The target is the Thoeris anti-defense 2-like domain-containing protein from Oceanidesulfovibrio marinus.

Target sequence: METEPTLVNFEYALGALKEGCRMRRRGWNGLGQYVQMQQPTERSKMTAPYCYLHNTQGGLVPWVPSQGDLFADDWELA

Starting nanobody sequence: DVQLQASGGGSVQAGGSLRLSCVASQNIFNYLFLGWYRQVPGSQRERVALITTRQILYAGSVEGRFTISRDNAKNSIYLQMNNLKPEDSAVYYCRALGRGDYWGQGTQVTVSS

This is the structural model for those sequences.
Amino acid sequence: METEPTLVNFEYALGALKEGCRMRRRGWNGLGQYVQMQQPTERSKMTAPYCYLHNTQGGLVPWVPSQGDLFADDWELA
Amino acid sequence: DVQLQASGGGSVQAGGSLRLSCVASQNIFNYLFLGWYRQVPGSQRERVALITTRQILYAGSVEGRFTISRDNAKNSIYLQMNNLKPEDSAVYYCRALGRGDYWGQGTQVTVSS
């Protein structure tokens, strides 16, 4: 459908994350990596929304953004 | 600047259907997401449905009843609303987000019991 991926800075990537979209950086070299926001449920230990990383082994871990992630301009849909 | 024009609202009895359309003035394929939101007076706009090139997301209250779709050739997105309920009454807005955040003017949906 698209001939070129839309690359955005973190401001717009965060906007998409807040709506539940999966996002990644073009510069990440792990296939299948993405971040996504999770809203807490009644069963959750966390009481506030947070972002998690789907890592290269298929695990879901809390995402800790680097300074490089925050100031990147290569964010795209995953 | 992108202009979004929403249409297709109207009055319908509960159980009925409506199809909303939103036409963009420019190509829509370069956005992160396109979506439909709704708002009743005195409340914040709430997310109804989003579509990307990879995902479709629905609010739980409309899942199974509403379907979002897109037609890139017509620069349009749609919301098919089935089995409408009075609580679906609202002004519906389309949105496009990418390297800018654009909203349509809205179209009123009124569902009577």

All structures and binding effects here are predicted rather than measured, so experiments might show something different.

## Step 1: I28V+N30S

Against the starting design, I28V+N30S is predicted to be about equivalent. In the binder's CDR1 loop, position 28 makes no lasting contact either way. Position 30 hydrogen-bonds to target T6 through its backbone, which may explain why serine serves as well as asparagine. The starting design stays.

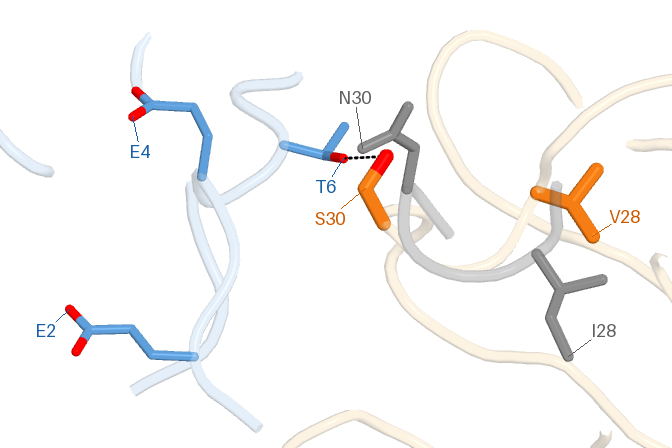
I28V+N30S near target E2, E4 and T6, with old side chains gray, new ones orange and target residues blue. Here and below, any dashes link polar atoms that lie close in one sampled model; the text goes by what most predictions agree on, which may be fewer bonds.

## Step 2: Y31F+F33N

In silico, the Y31F+F33N variant's affinity declines relative to the starting design. CDR1 position 31 only grazes target T6 with either ring. Binder F33 rests against target A16 and E19, whereas the smaller, polar asparagine just brushes A16 and C21. Lost packing is the likely cost, though neither mutation is tested alone. Both are dropped.

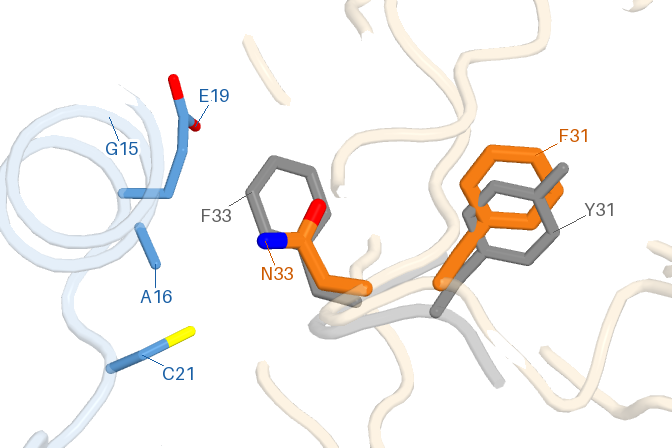
Y31F+F33N near target G15, A16, E19 and C21.

## Step 3: R95M+G100N

R95M+G100N probably leaves the binder holding far less tightly, by prediction, and is discarded. In CDR3, R95 forms a salt bridge with target E19, and G100 lightly touches target Y12. Methionine cannot pair with a negative charge, a plausible cause, but the variant cannot be placed reliably on the target.

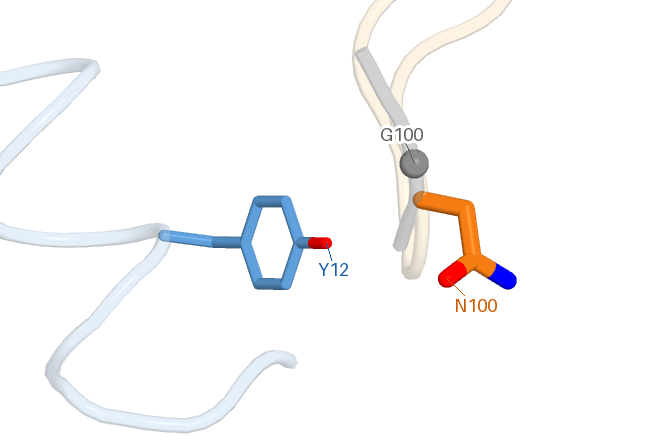
G100N beside target Y12.

## Step 4: R54F

Compared with the starting design, R54F is computed to bind about equally well. CDR2's R54 lies against target A78, and phenylalanine reaches both L77 and A78. The positive charge seems dispensable, yet the added packing brings no clear benefit, so arginine stays.

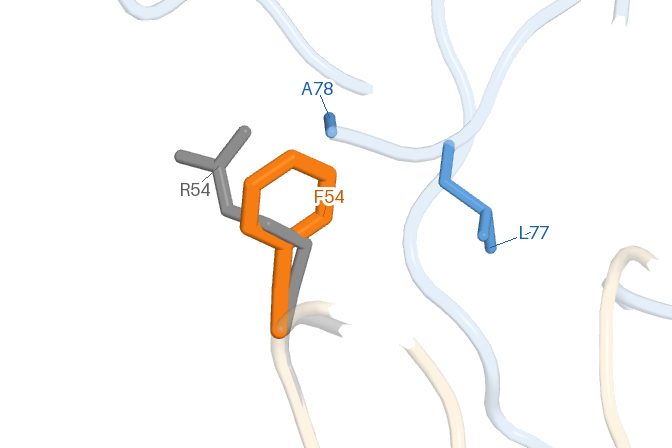
R54F beside target L77 and A78.

## Step 5: I28Y+L32F+R99I

The modelled affinity of I28Y+L32F+R99I falls below that of the starting design, which is retained. Beforehand, binder I28 has no stable contact, L32 nestles against target V8, Y12 and M23, and CDR3's R99 hydrogen-bonds to the backbone of target L7. Phenylalanine may crowd that hydrophobic patch, and isoleucine's side chain cannot hydrogen-bond, but no dependable structure emerges to check either idea.

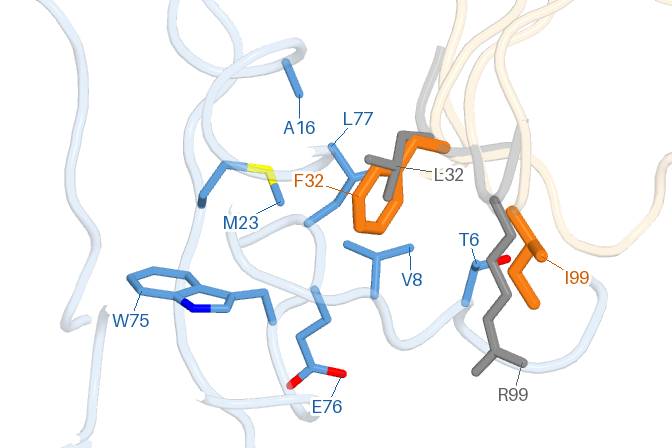
L32F+R99I among target residues including T6, V8, A16 and M23.

## Step 6: F29G+L57F

F29G+L57F is expected to leave the binder gripping more tightly, and becomes the best design so far. Glycine in CDR1 gives up faint contacts with target E2 and T6. In CDR2, leucine's packing against target G20 becomes a light touch on G20 and C21. Elsewhere, binder R54 gains a hydrogen bond to the backbone of target A78, while binder L32 loses its packing with target Y12. These mixed changes do not clearly explain the gain.

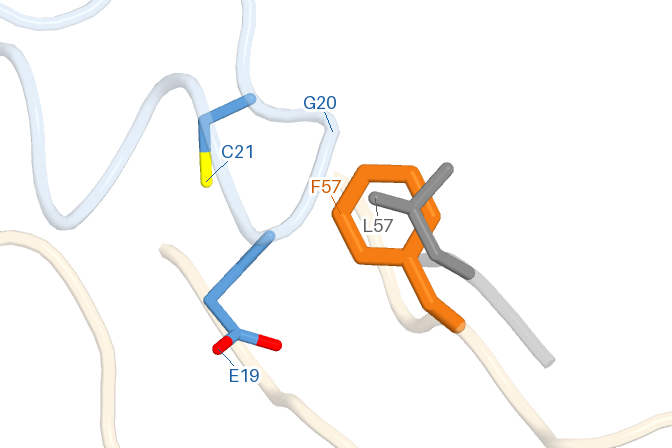
L57F near target E19, G20 and C21.

## Step 7: L50Q

Against the best design so far, L50Q is predicted to be far worse and is rejected. CDR2's L50 presses against target E19, while glutamine only skims E19 and C21. Glutamate has a nonpolar stem beneath its charged tip, and leucine probably suits that part better than a polar amide does.

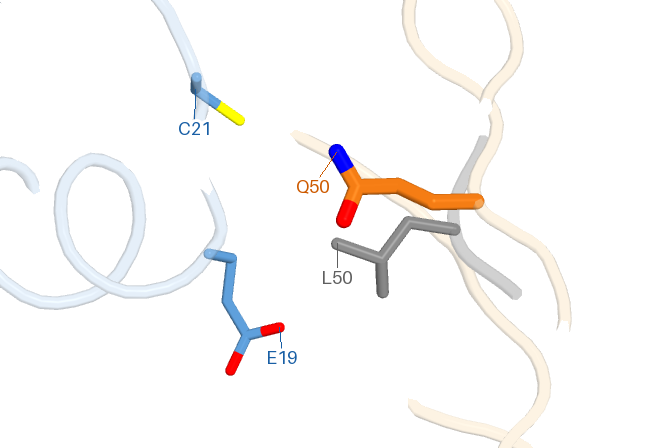
L50Q beside target E19 and C21.

## Step 8: Y31L+F33H+G98W

In silico, the affinity of Y31L+F33H+G98W drops steeply, and the set is dropped. Binder Y31 has only a glancing contact with target T6, as CDR3's G98 does with target V8 and Y12. Histidine may weaken binder F33's packing against target A16 and E19, and tryptophan may not fit in glycine's place. With the variant's placement uncertain, both remain guesses.

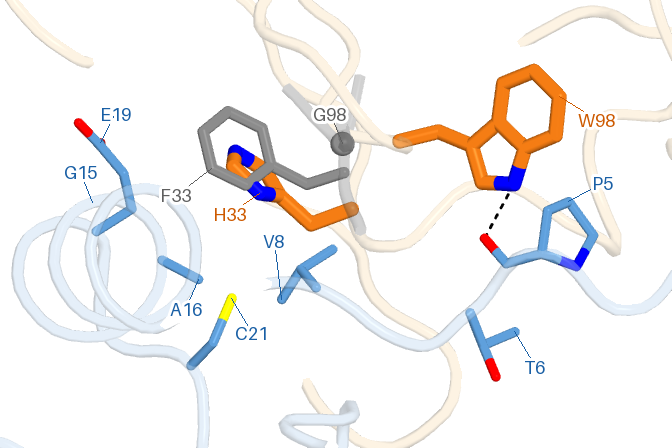
F33H+G98W near target residues including V8, A16 and E19.

## Step 9: R99N

R99N probably tightens binding, according to the prediction, and is carried forward. The asparagine in CDR3 preserves arginine's hydrogen bond to the backbone of target L7 and adds packing against V8. A short polar side chain seems to fit more snugly here, with less flexibility to lose on binding.

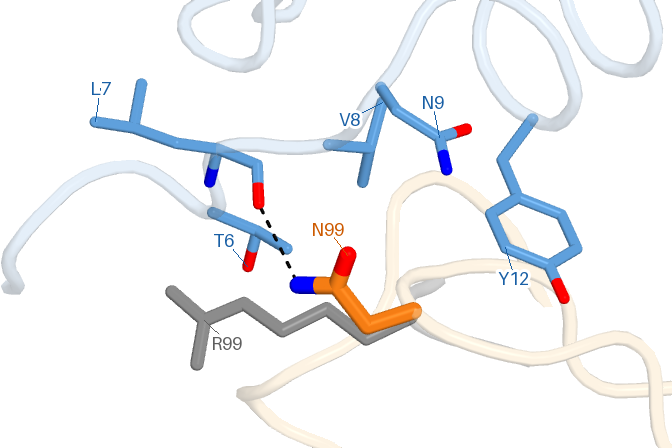
R99N near target L7, V8 and their neighbors.

## Step 10: L32W+G98A

Set beside the best design so far, L32W+G98A is computed to be far worse and is not kept. Binder L32 now sits against target T6, V8 and M23, with binder G98 just reaching target V8 and Y12. Both mutations add bulk near the same surface, so crowding is plausible, although the variant yields no trustworthy bound structure.

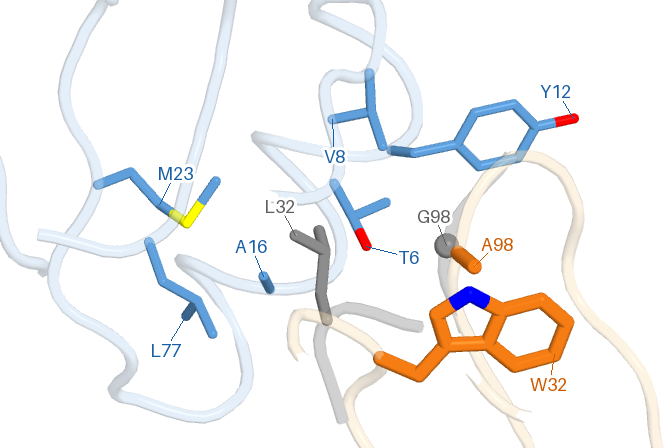
L32W+G98A laid onto the earlier design's pose, near target T6, V8, Y12 and M23.

## Step 11: R95Y+G98I

The R95Y+G98I variant's modelled affinity declines sharply, so it is set aside. Its contacts cannot be assigned with confidence. As in step 3, CDR3 loses the charge that pairs with target E19, and a glycine near target Y12 acquires a side chain. Either could be responsible.

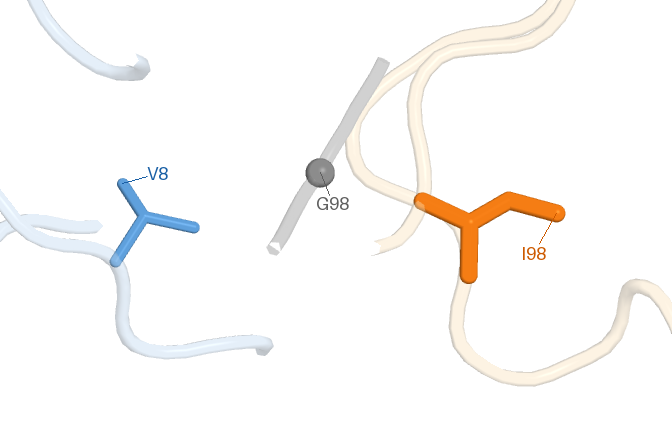
G98I beside target V8.

## Step 12: N30T+L34M+Q55E

N30T+L34M+Q55E is expected to make the binder hold more tightly, and becomes the best design so far. In CDR1, threonine keeps the backbone hydrogen bond to target T6, and position 34 still has no steady partner. CDR2's Q55 has no stable contact by this stage, whereas glutamate brushes target R22. Attraction between opposite charges may help, but no single mutation can be credited.

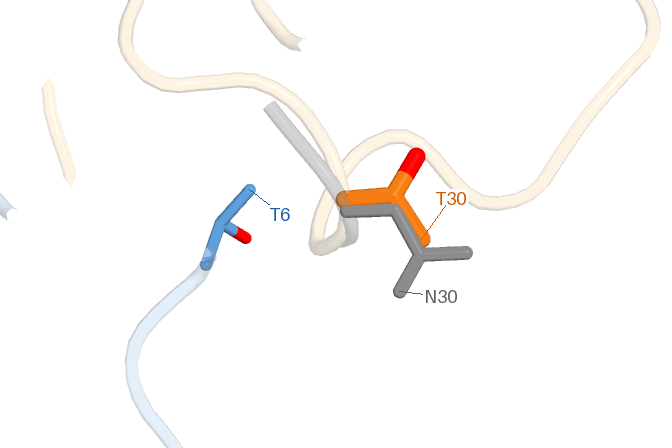
N30T beside target T6.

## Step 13: L50F+R54K+L97M

Relative to the best design so far, L50F+R54K+L97M is predicted to be far worse and is discarded. In CDR2, F50 meets target E19 and C21, K54 preserves arginine's contacts with target A78, and T52 gains packing against target L77. In CDR3, L97 lies against target Y12 and G15, but methionine retains only G15. That loss, or a poorly fitting ring at position 50, may outweigh the added contacts.

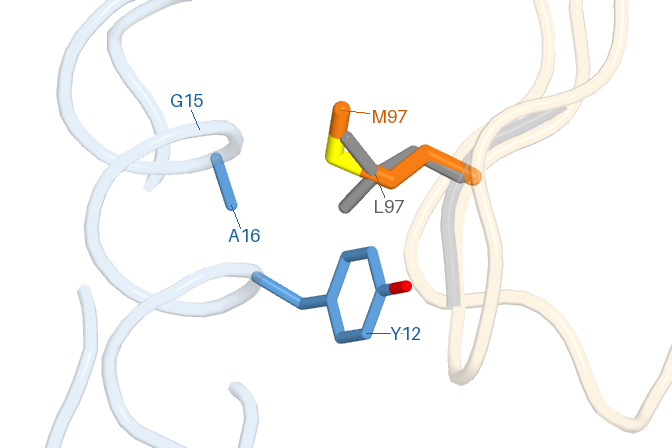
L97M near target Y12, G15 and A16.

## Step 14: T52D+T53S

In silico, T52D+T53S lowers affinity, and neither CDR2 mutation is kept. Binder T52 only grazes target C21 and L77, while aspartate presses against L77. Position 53 touches the same target leucine lightly before and after, so suspicion falls on the new charge.

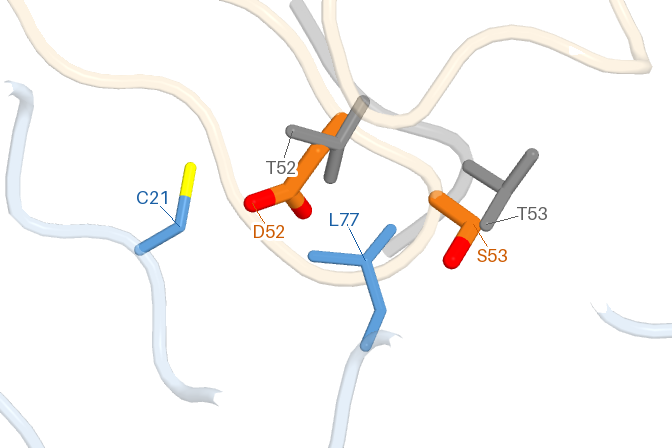
T52D+T53S near target C21 and L77.

## Step 15: T52D

T52D alone probably loosens binding too, as modelled, so threonine stays. Aspartate again trades light contacts for packing against target L77, and needs no help from T53S to do harm. A carboxylate beside a hydrophobic side chain likely sheds water without finding a compensating partner.

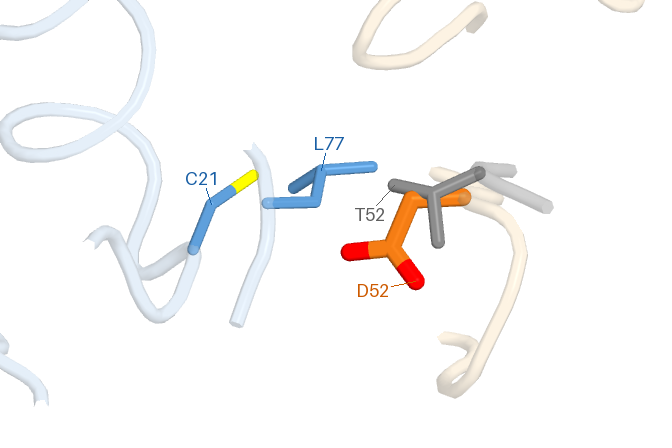
T52D near target C21 and L77.

## Step 16: L32G

Against the best design so far, L32G is computed to be far worse and is rejected. It removes the CDR1 side chain that fits against target T6, V8 and M23, and no convincing binding arrangement remains. This single mutation suggests that filling the patch is central to the interface.

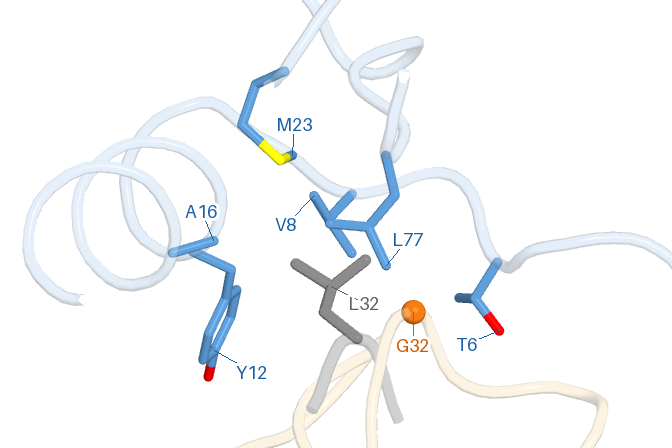
L32G among target residues including T6, V8 and M23.

## Step 17: T30A+L97V+G98R

The predicted affinity of T30A+L97V+G98R falls far below that of the best design so far, which stands. Binder A30 still bonds to target T6 through its backbone, V97 keeps target Y12 but loses G15, and R98 merely skims target T6, V8 and Y12. Binder L32 exchanges target T6 for Y12 and A16, and binder N27 gains a hydrogen bond to target T3. Arginine's bulk and valine's shorter reach may disturb the fit despite these new contacts.

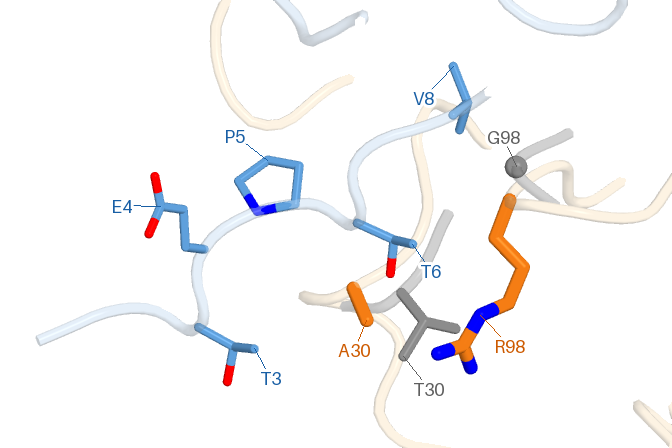
T30A+G98R near target residues including T3, T6 and V8.

## Step 18: T30S+L32V+L97T

T30S+L32V+L97T is expected to leave binding much weaker, and is not adopted. Binder S30 keeps its backbone bond to target T6. Binder V32 holds target V8 and M23 but swaps T6 for L77, which binder T52 now also leans against. Binder T97 retains target Y12 and loses G15. Shortening the two leucines is the likeliest cause, though their shares cannot be separated.

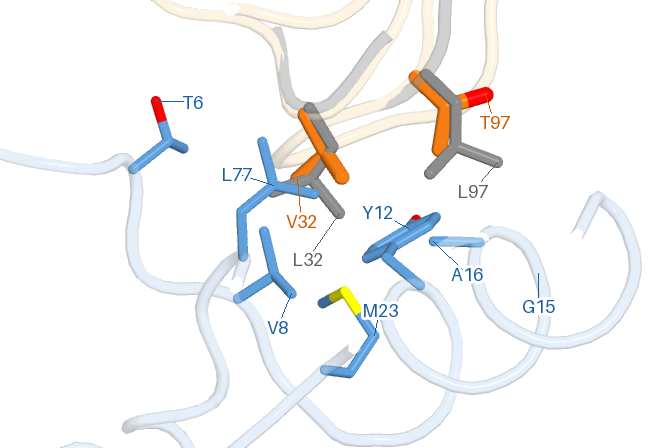
L32V+L97T among target residues including V8, Y12, G15 and M23.

## The final design

The best design overall comes from step 12 and carries F29G+N30T+L34M+Q55E+L57F+R99N. It is predicted to bind far better than the start, with moderate confidence in its interface.

Final sequence: DVQLQASGGGSVQAGGSLRLSCVASQNIGTYLFMGWYRQVPGSQRERVALITTREIFYAGSVEGRFTISRDNAKNSIYLQMNNLKPEDSAVYYCRALGNGDYWGQGTQVTVSS

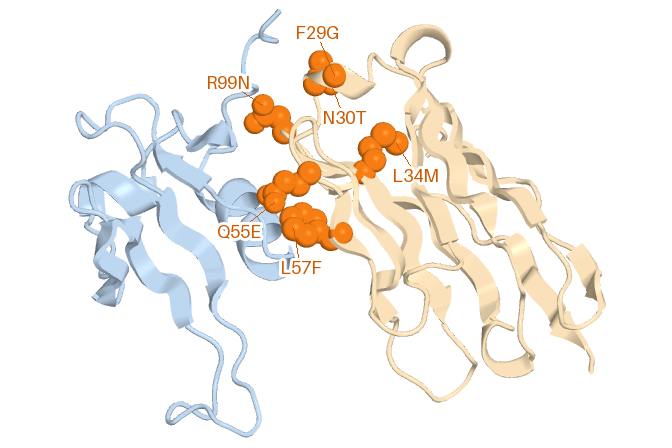
The final complex, with the target pale blue, the binder pale orange and side chains that differ from the start as orange spheres.

## What this target wants

The predictions favor a binder that surrounds target E19 with both charge and packing. Binder R47 and R95 supply salt bridges, Y37 adds a hydrogen bond, and F33 and L50 provide nonpolar cover. Of these, only L50 is tested alone, and framework residues Y37 and R47 are never varied.

They also favor leucine at binder position 32, against target T6, V8 and M23, and at 97, against target Y12 and G15, though the evidence for 97 comes from combined mutations. Asparagine at binder position 99 suits the backbone of target L7. Position 30 works through its own backbone and accepts small polar residues, while position 54, beside target A78, tolerates arginine or phenylalanine.

The predictions argue against glycine at binder position 32, polar glutamine at 50 and negatively charged aspartate at 52. Replacing binder F33, R95 or G98 also looks risky, since every variant that does so fares worse, although always alongside other mutations.